# Substitutions in a minibinder against a DNA repair methyltransferase

This site asks one small protein to meet two kinds of chemistry: a polar surface of aspartates, arginine and exposed backbone, and beside it a hydrophobic stretch rich in leucine. The target was methylated-DNA--[protein]-cysteine S-methyltransferase from Gammaproteobacteria, and the binder was a 69-residue minibinder that faced it with two helices. Every structure and outcome described here was computed, and none was measured.

Target sequence: MTNTDTSIQTKIYHTVSCVPKGTVSSYGQIADLAGLPGRARAVGYWLKRTPQNLVLPWHRVLRADGKIAFPPGSETFIEQRNRLIDEGVAVKYNRVELDKFGWKPDLSVLLHQLYY

Starting design: SEEKRKEFLEKFEKAFEDFLAGIPFRIAEMKEDKGGDDAELTASEIENILRDAFMGFLKAVIDLLREFQ

Co-folded model of the target and the binder:
Amino acid sequence: MTNTDTSIQTKIYHTVSCVPKGTVSSYGQIADLAGLPGRARAVGYWLKRTPQNLVLPWHRVLRADGKIAFPPGSETFIEQRNRLIDEGVAVKYNRVELDKFGWKPDLSVLLHQLYY
Amino acid sequence: SEEKRKEFLEKFEKAFEDFLAGIPFRIAEMKEDKGGDDAELTASEIENILRDAFMGFLKAVIDLLREFQ
């Protein structure tokens, strides 16, 4: 099975799409699993440039300490927090407890979902 | 072939080096997010950083094995 599109953008979007409902990830975790360790800023860059016809669970991606990356009170902050709450993820002020809600993919996910 | 084996080993070494290089970035990000100089990471936070980095390395190795059979 050959993946004919292995661009950085494609890897990031696919990895984000694999984050399950009711869990969250971080920019660093997405970067690690997309083959871009140390490149968390690239994850943020491409998420901001998501094509309008591509539905991604961008709301499940947080800063390393579990904070929502947008300023509190901004429209994007409110939207992200509301989506997380709707999925059963507890948000205290601007932060999610990653110990409780953090995505912890196992080998099965690596073998069957995180490939291109 | 010997050329394919060498290429595999080079990519494997790159993946391992990338894994190692990513860990200090994740630690620094966590400390900065928690308040900088006085921040201390819990054992659970350190464990999660290491687990995530290692799973990323395993993903890279799986991809490499698929590329080279």

Each mutant carried one substitution in the running best, initially the starting design, and replaced it only if it ranked higher.

## L58P

Binder Leu58, in helix 2, only grazed target Leu110. Should L58P be adopted, the prediction ran, the target would be held more weakly. The mutant could not be placed reliably. Proline lacks the amide hydrogen that a helix needs, so it probably distorted helix 2.

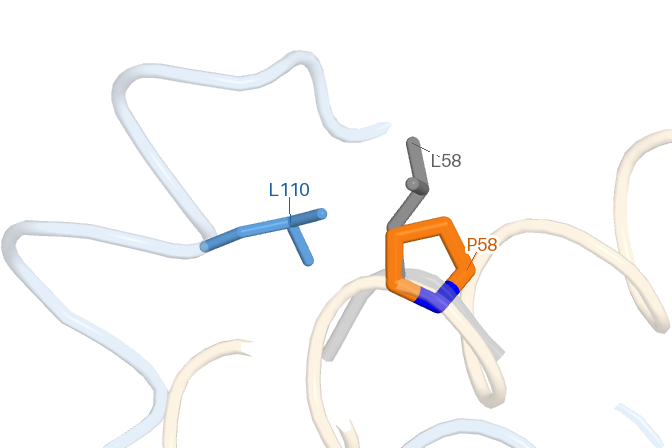
L58P near target Leu110, overlaid on the earlier pose, with the old side chain gray, the new one orange and target residues blue. Each close-up shows one of several predicted models, with close polar atoms joined by dashes; the text counts only contacts that most of the models share.

## D33M

Binder Asp33, in helix 1, formed a salt bridge with target Arg63, hydrogen-bonded to the backbone of target Ala64 and lay against the like-charged target Asp65. In terms of predicted binding, D33M was neither a gain nor a loss, and aspartate stayed. Methionine kept only the contact with Asp65. Relief of charge repulsion may have offset the lost polar bonds.

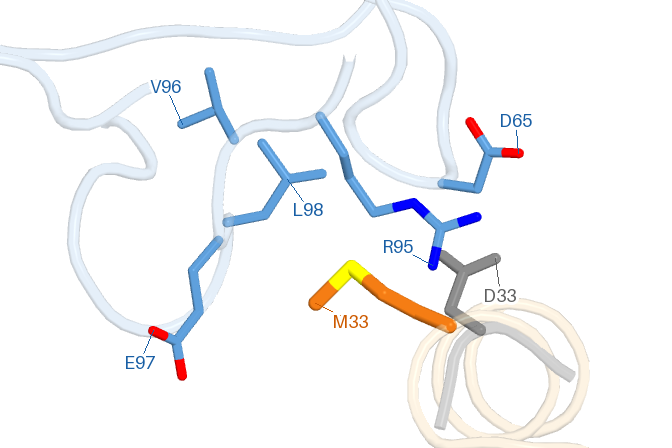
D33M with target Asp65 and Arg95 through Leu98, the old binder overlaid on the new pose.

## A53Y

Binder Ala53, in helix 2, made slight contact with target Asp32. Modelled binding by the A53Y mutant trailed that of the running best. No dependable arrangement of the complex emerged, perhaps because an aromatic ring did not fit where a methyl group had been.

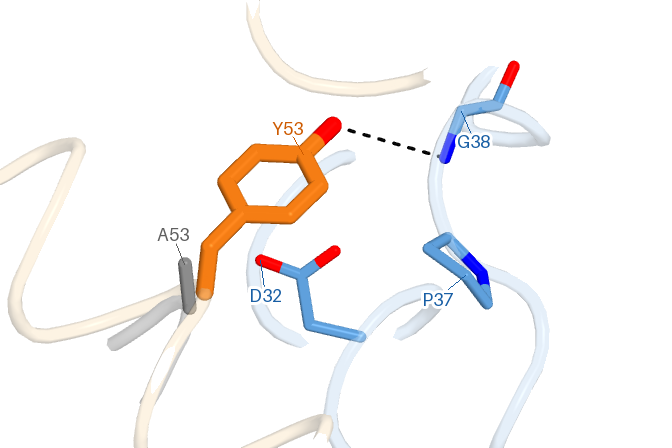
A53Y with target Asp32, Pro37 and Gly38.

## R26L

Binder Arg26, in helix 1, rested on target Gly28 and formed a salt bridge with target Asp32. With R26L, the target was expected to be held more weakly. The mutant's position on the target was uncertain. Leucine has neither arginine's reach nor its charge, and presumably left the target carboxylate without a partner.

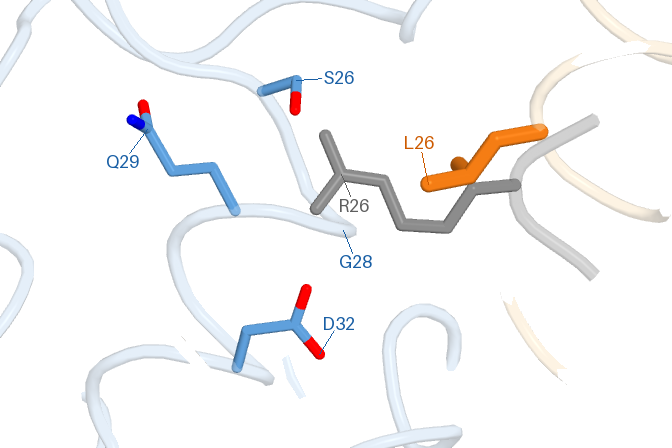
R26L with target Ser26, Gly28, Gln29 and Asp32.

## M30R

Binder Met30, in helix 1, lay against target Ala64 and Asp65. For computed binding, M30R was neither an advance nor a setback, and it was not kept.

The binder shifted, and Arg30 formed a salt bridge with target Asp99. Binder Lys59 gained packing and a backbone hydrogen bond at target Leu33. However, binder Asp33 lost its bonds to target Arg63 and Ala64, binder Ser44 lost its hydrogen bond to target Asp99, and binder Glu45 came near that same negative charge. The gains and losses apparently cancelled.

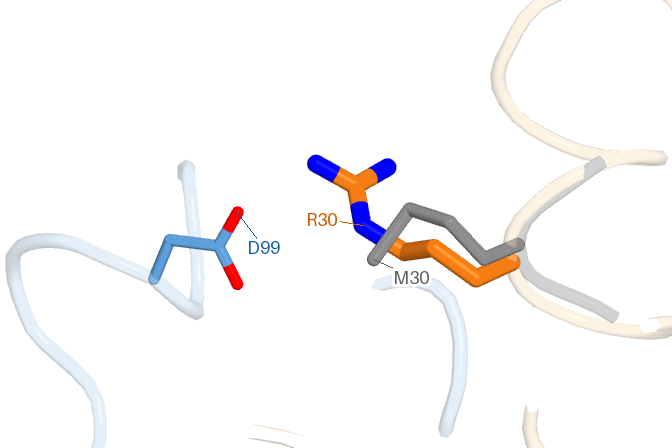
M30R with target Asp99, the old binder overlaid on the new pose.

## E29K

Binder Glu29, in helix 1, leaned on target Ala64. Predicted binding by the E29K mutant fell behind that of the running best, and no trustworthy pose was found. Reversing the charge may have introduced repulsion from nearby target Arg63.

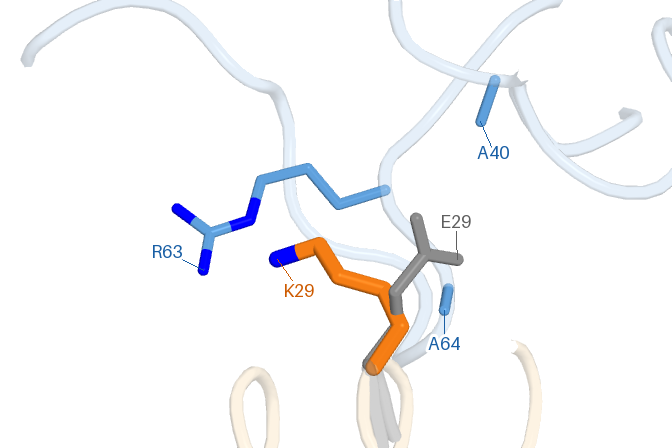
E29K overlaid on the earlier pose, with target Ala40, Arg63 and Ala64.

## M55R

Binder Met55, in helix 2, sat against target Asp106 and Leu110. Were M55R adopted, the target was predicted to be held far more tightly, and this mutant became the running best. Arg55 lay along target Lys104 and Pro105 and hydrogen-bonded to the Pro105 backbone. Arginine combines a long aliphatic stem with hydrogen-bond donors, which plausibly suited a loop offering a free carbonyl.

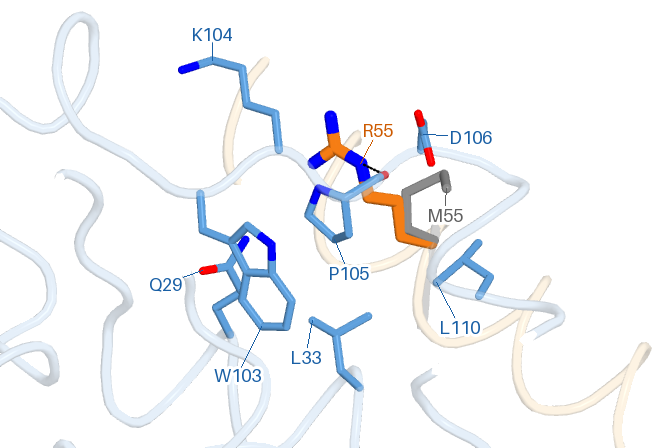
M55R with target residues including Lys104, Pro105, Asp106 and Leu110.

## M30L

Binder Met30 still contacted target Ala64 and Asp65. In terms of modelled binding, M30L was an improvement over the running best, and it was carried forward with Arg55. Leucine touched the same residues, so the contacts did not explain the gain. With fewer rotatable bonds than methionine, it may have filled the space at a lower entropic cost.

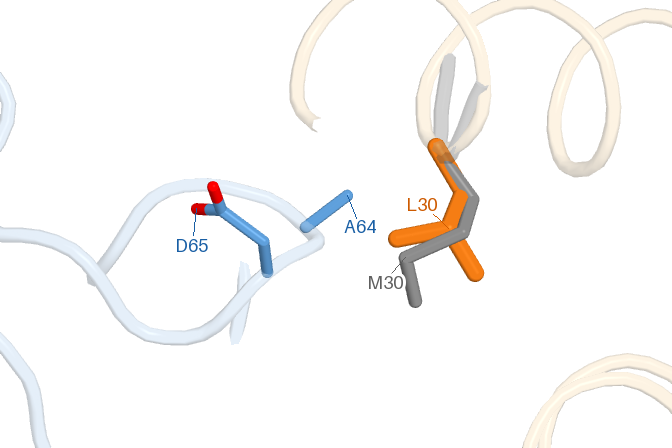
M30L with target Ala64 and Asp65.

## A53V

Binder Ala53 remained in light contact with target Asp32. Computed binding by the A53V mutant trailed that of the running best by a wide margin. Valine touched Asp32 just as lightly, while binder Asp33 lost a hydrogen bond to the backbone of target Asp65. Extra bulk, as suspected for tyrosine, may have disturbed how the binder sat, and valine also favors helices less than alanine does.

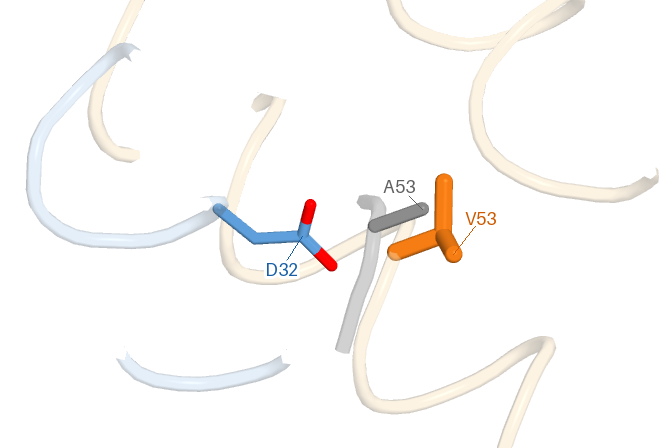
A53V with target Asp32.

## F19M

Binder Phe19, in helix 1, brushed target Pro37. With F19M in place, the target was expected to be held more tightly, and the substitution joined Leu30 and Arg55 in the running best. Methionine made equally marginal contact with Pro37, leaving the gain unexplained. A flexible side chain may simply have settled more easily than a rigid ring at this edge.

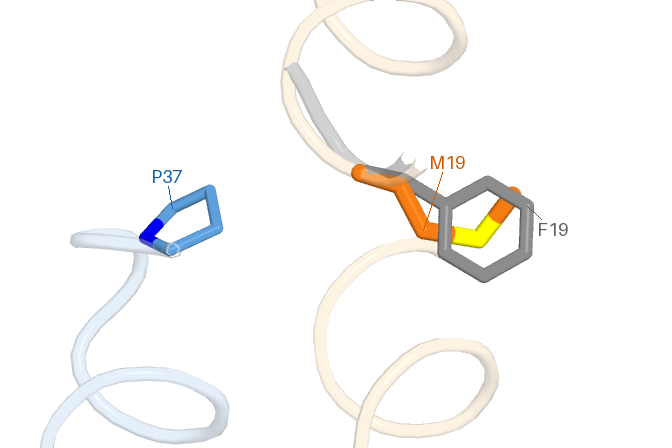
F19M with target Pro37.

## A53N

In this running best, binder Ala53 made a backbone hydrogen bond to target Asp32. In terms of predicted binding, A53N was a large step backward. Asparagine preserved the bond, so the contacts offered no cause. Aromatic, branched and polar replacements had all lost ground, suggesting that alanine's small size and helical preference mattered here.

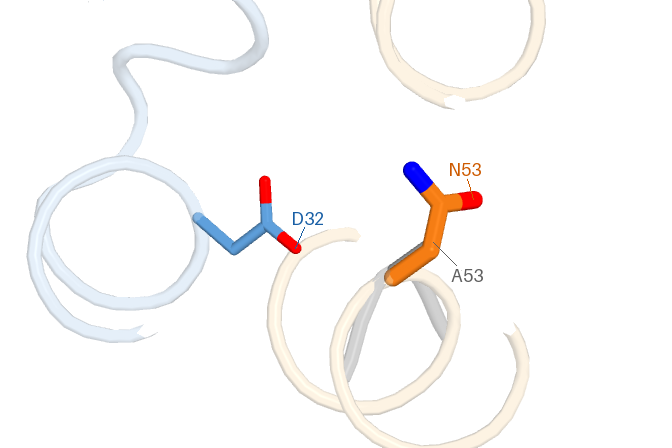
A53N with target Asp32.

## G22Q

Binder Gly22, in helix 1, lay just within reach of target Pro37 and Gly38. Modelled binding by the G22Q mutant fell far short of that of the running best. The complex could not be modelled with confidence. Having no side chain probably let the helix approach this target loop, where glutamine would have obstructed it.

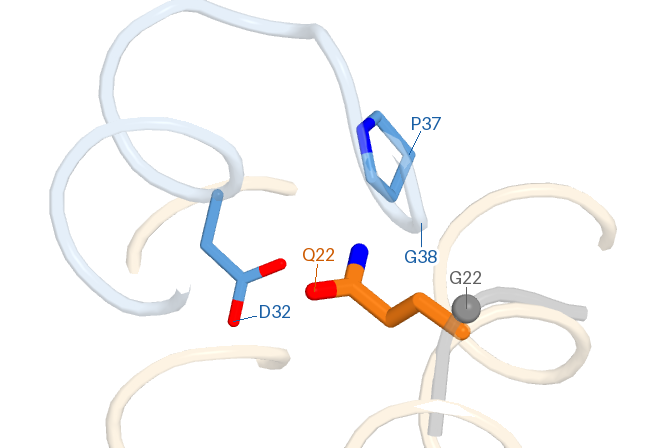
G22Q overlaid on the earlier pose, with target Asp32, Pro37 and Gly38.

## R55M

Binder Arg55 contacted target Lys104 and Pro105 and bonded to the latter's backbone; R55M restored the starting residue. Should it be adopted, the calculation indicated, the target would be held more tightly. It became the running best, retaining Met19 and Leu30.

Methionine returned to target Asp106 and Leu110. Binder Asp52 gained contact with target Asp32, while binder Leu58 lost its packing against target Leu110. The opposite substitution had earlier brought a large predicted gain, and the contacts did not account for the reversal. The preference may have depended on the intervening changes at binder positions 19 and 30, or partly reflected variation between predictions.

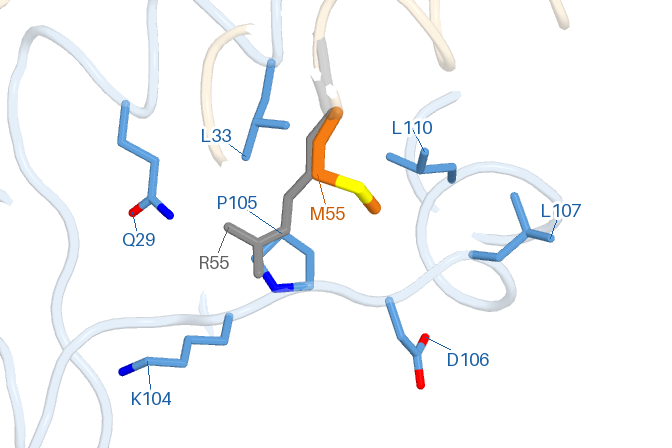
R55M with target residues including Lys104, Pro105, Asp106 and Leu110.

## E29Y

Binder Glu29 now made only glancing contact with target Gly28, Ala40 and Ala64. For computed binding, E29Y was a step backward from the running best. Tyrosine lay against target Ala40 and Arg41, and binder Glu32 gained a salt bridge with that arginine, while binder Asp52 lost contact with target Asp32. New contacts thus did not guarantee a higher rank. Both lysine and tyrosine removed a negative charge near target arginines, which may have been their shared cost.

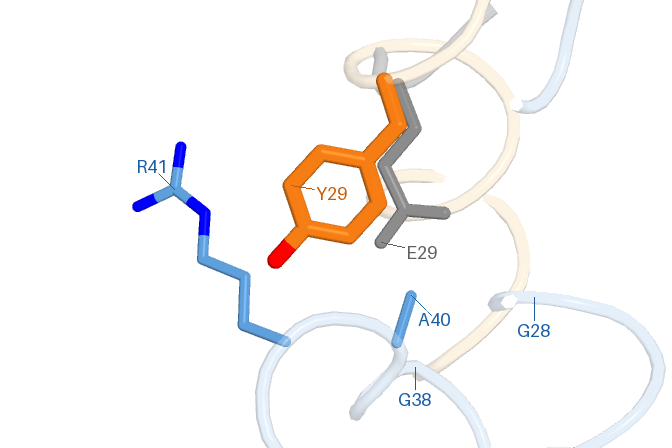
E29Y with target Gly28, Gly38, Ala40 and Arg41.

## K59Q

Binder Lys59, in helix 2, lay against target Leu114 and hydrogen-bonded to its backbone. Predicted binding by the K59Q mutant lagged far behind that of the running best.

Glutamine kept both interactions and also met target Leu110, as did binder Leu58. Binder Glu29 gained contact with target Ala64, and binder Asp52 drew away from the like-charged target Asp32. These changes did not readily explain so large a loss. Lysine's positive charge may have been useful near the end of the target chain.

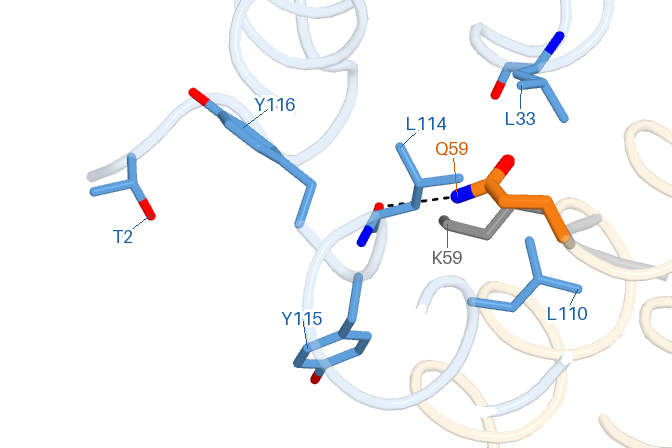
K59Q with target residues including Leu110, Leu114, Tyr115 and Tyr116.

## G56N

Binder Gly56, in helix 2, skimmed target Asp32 and Leu33. Were G56N adopted, the target was predicted to be held far more weakly.

Asparagine retained only a faint contact with Asp32. Binder Arg26 gained packing against target Gln29 and Asp32, and binder Glu29 against target Ala64. Hydrogen bonds were lost between binder Asp33 and the target Asp65 backbone and between binder Asn48 and target Asp99, as was binder Asp52's packing against target Asp32. Such scattered changes suggested that the added side chain had nudged the whole binder out of its seat.

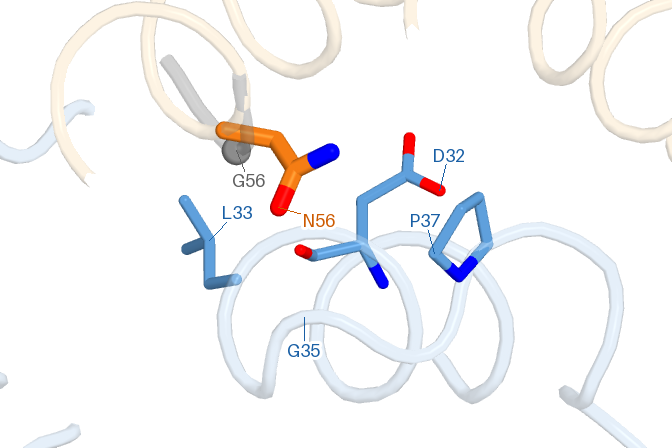
G56N with target Asp32, Leu33, Gly35 and Pro37.

## R26L alongside Met19 and Leu30

Binder Arg26 still rested on target Gly28 and paired with target Asp32. In terms of modelled binding, R26L in this background was a long step backward from the running best. Again the mutant had no reliable placement, which supported the inference that the salt bridge helped to anchor the binder.

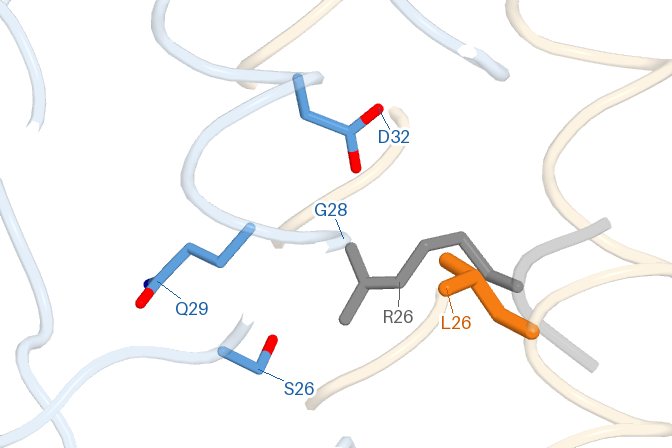
R26L with target Ser26, Gly28, Gln29 and Asp32.

## The design with F19M and M30L

The best design overall differed from the start by F19M and M30L, position 55 having returned to methionine. It ranked far above the starting design, and its interface was predicted with confidence.

Final sequence: SEEKRKEFLEKFEKAFEDMLAGIPFRIAELKEDKGGDDAELTASEIENILRDAFMGFLKAVIDLLREFQ

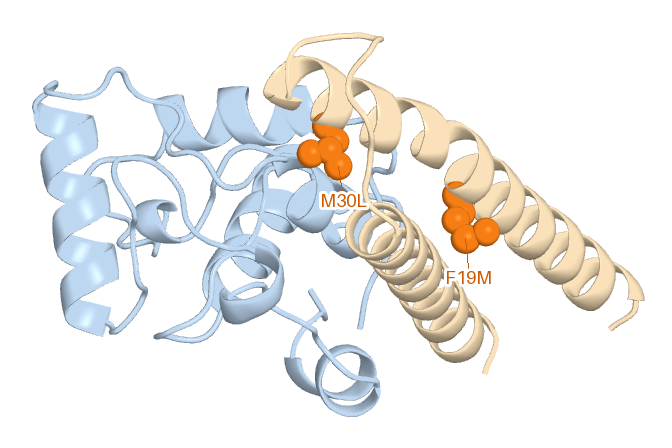
The whole final complex, with the target pale blue, the binder pale orange and the side chains that differ from the start as orange spheres.

## What the predictions favored

On binder helix 1, the predictions favored arginine at 26 to pair with target Asp32, leucine at 30 against target Ala64 and Asp65, glutamate at 29, and methionine over phenylalanine at 19. Binder Phe25, never varied, covered target Gly38. Binder Asp33 engaged target Arg63 and the adjoining backbone, although methionine there ranked about equally.

On helix 2, they favored lysine at 59, reaching the backbone of target Leu114. Position 55 accepted a long side chain, with methionine against target Leu110 preferred in the final background. Binder Ser44 and Asn48 hydrogen-bonded to target Asp99, binder Asp52 to target Gln29 and binder Arg66 to the target Leu111 backbone, while binder Ile62 covered target Leu110 and Leu111. None of these was substituted, so their importance remained untested.

The predictions disfavored proline at binder position 58, removal of the charges at 26, 29 and 59, and every larger residue tried at Gly22, Ala53 and Gly56. Those small residues made little contact, but they appeared to let the helices lie close to the target and were best left small.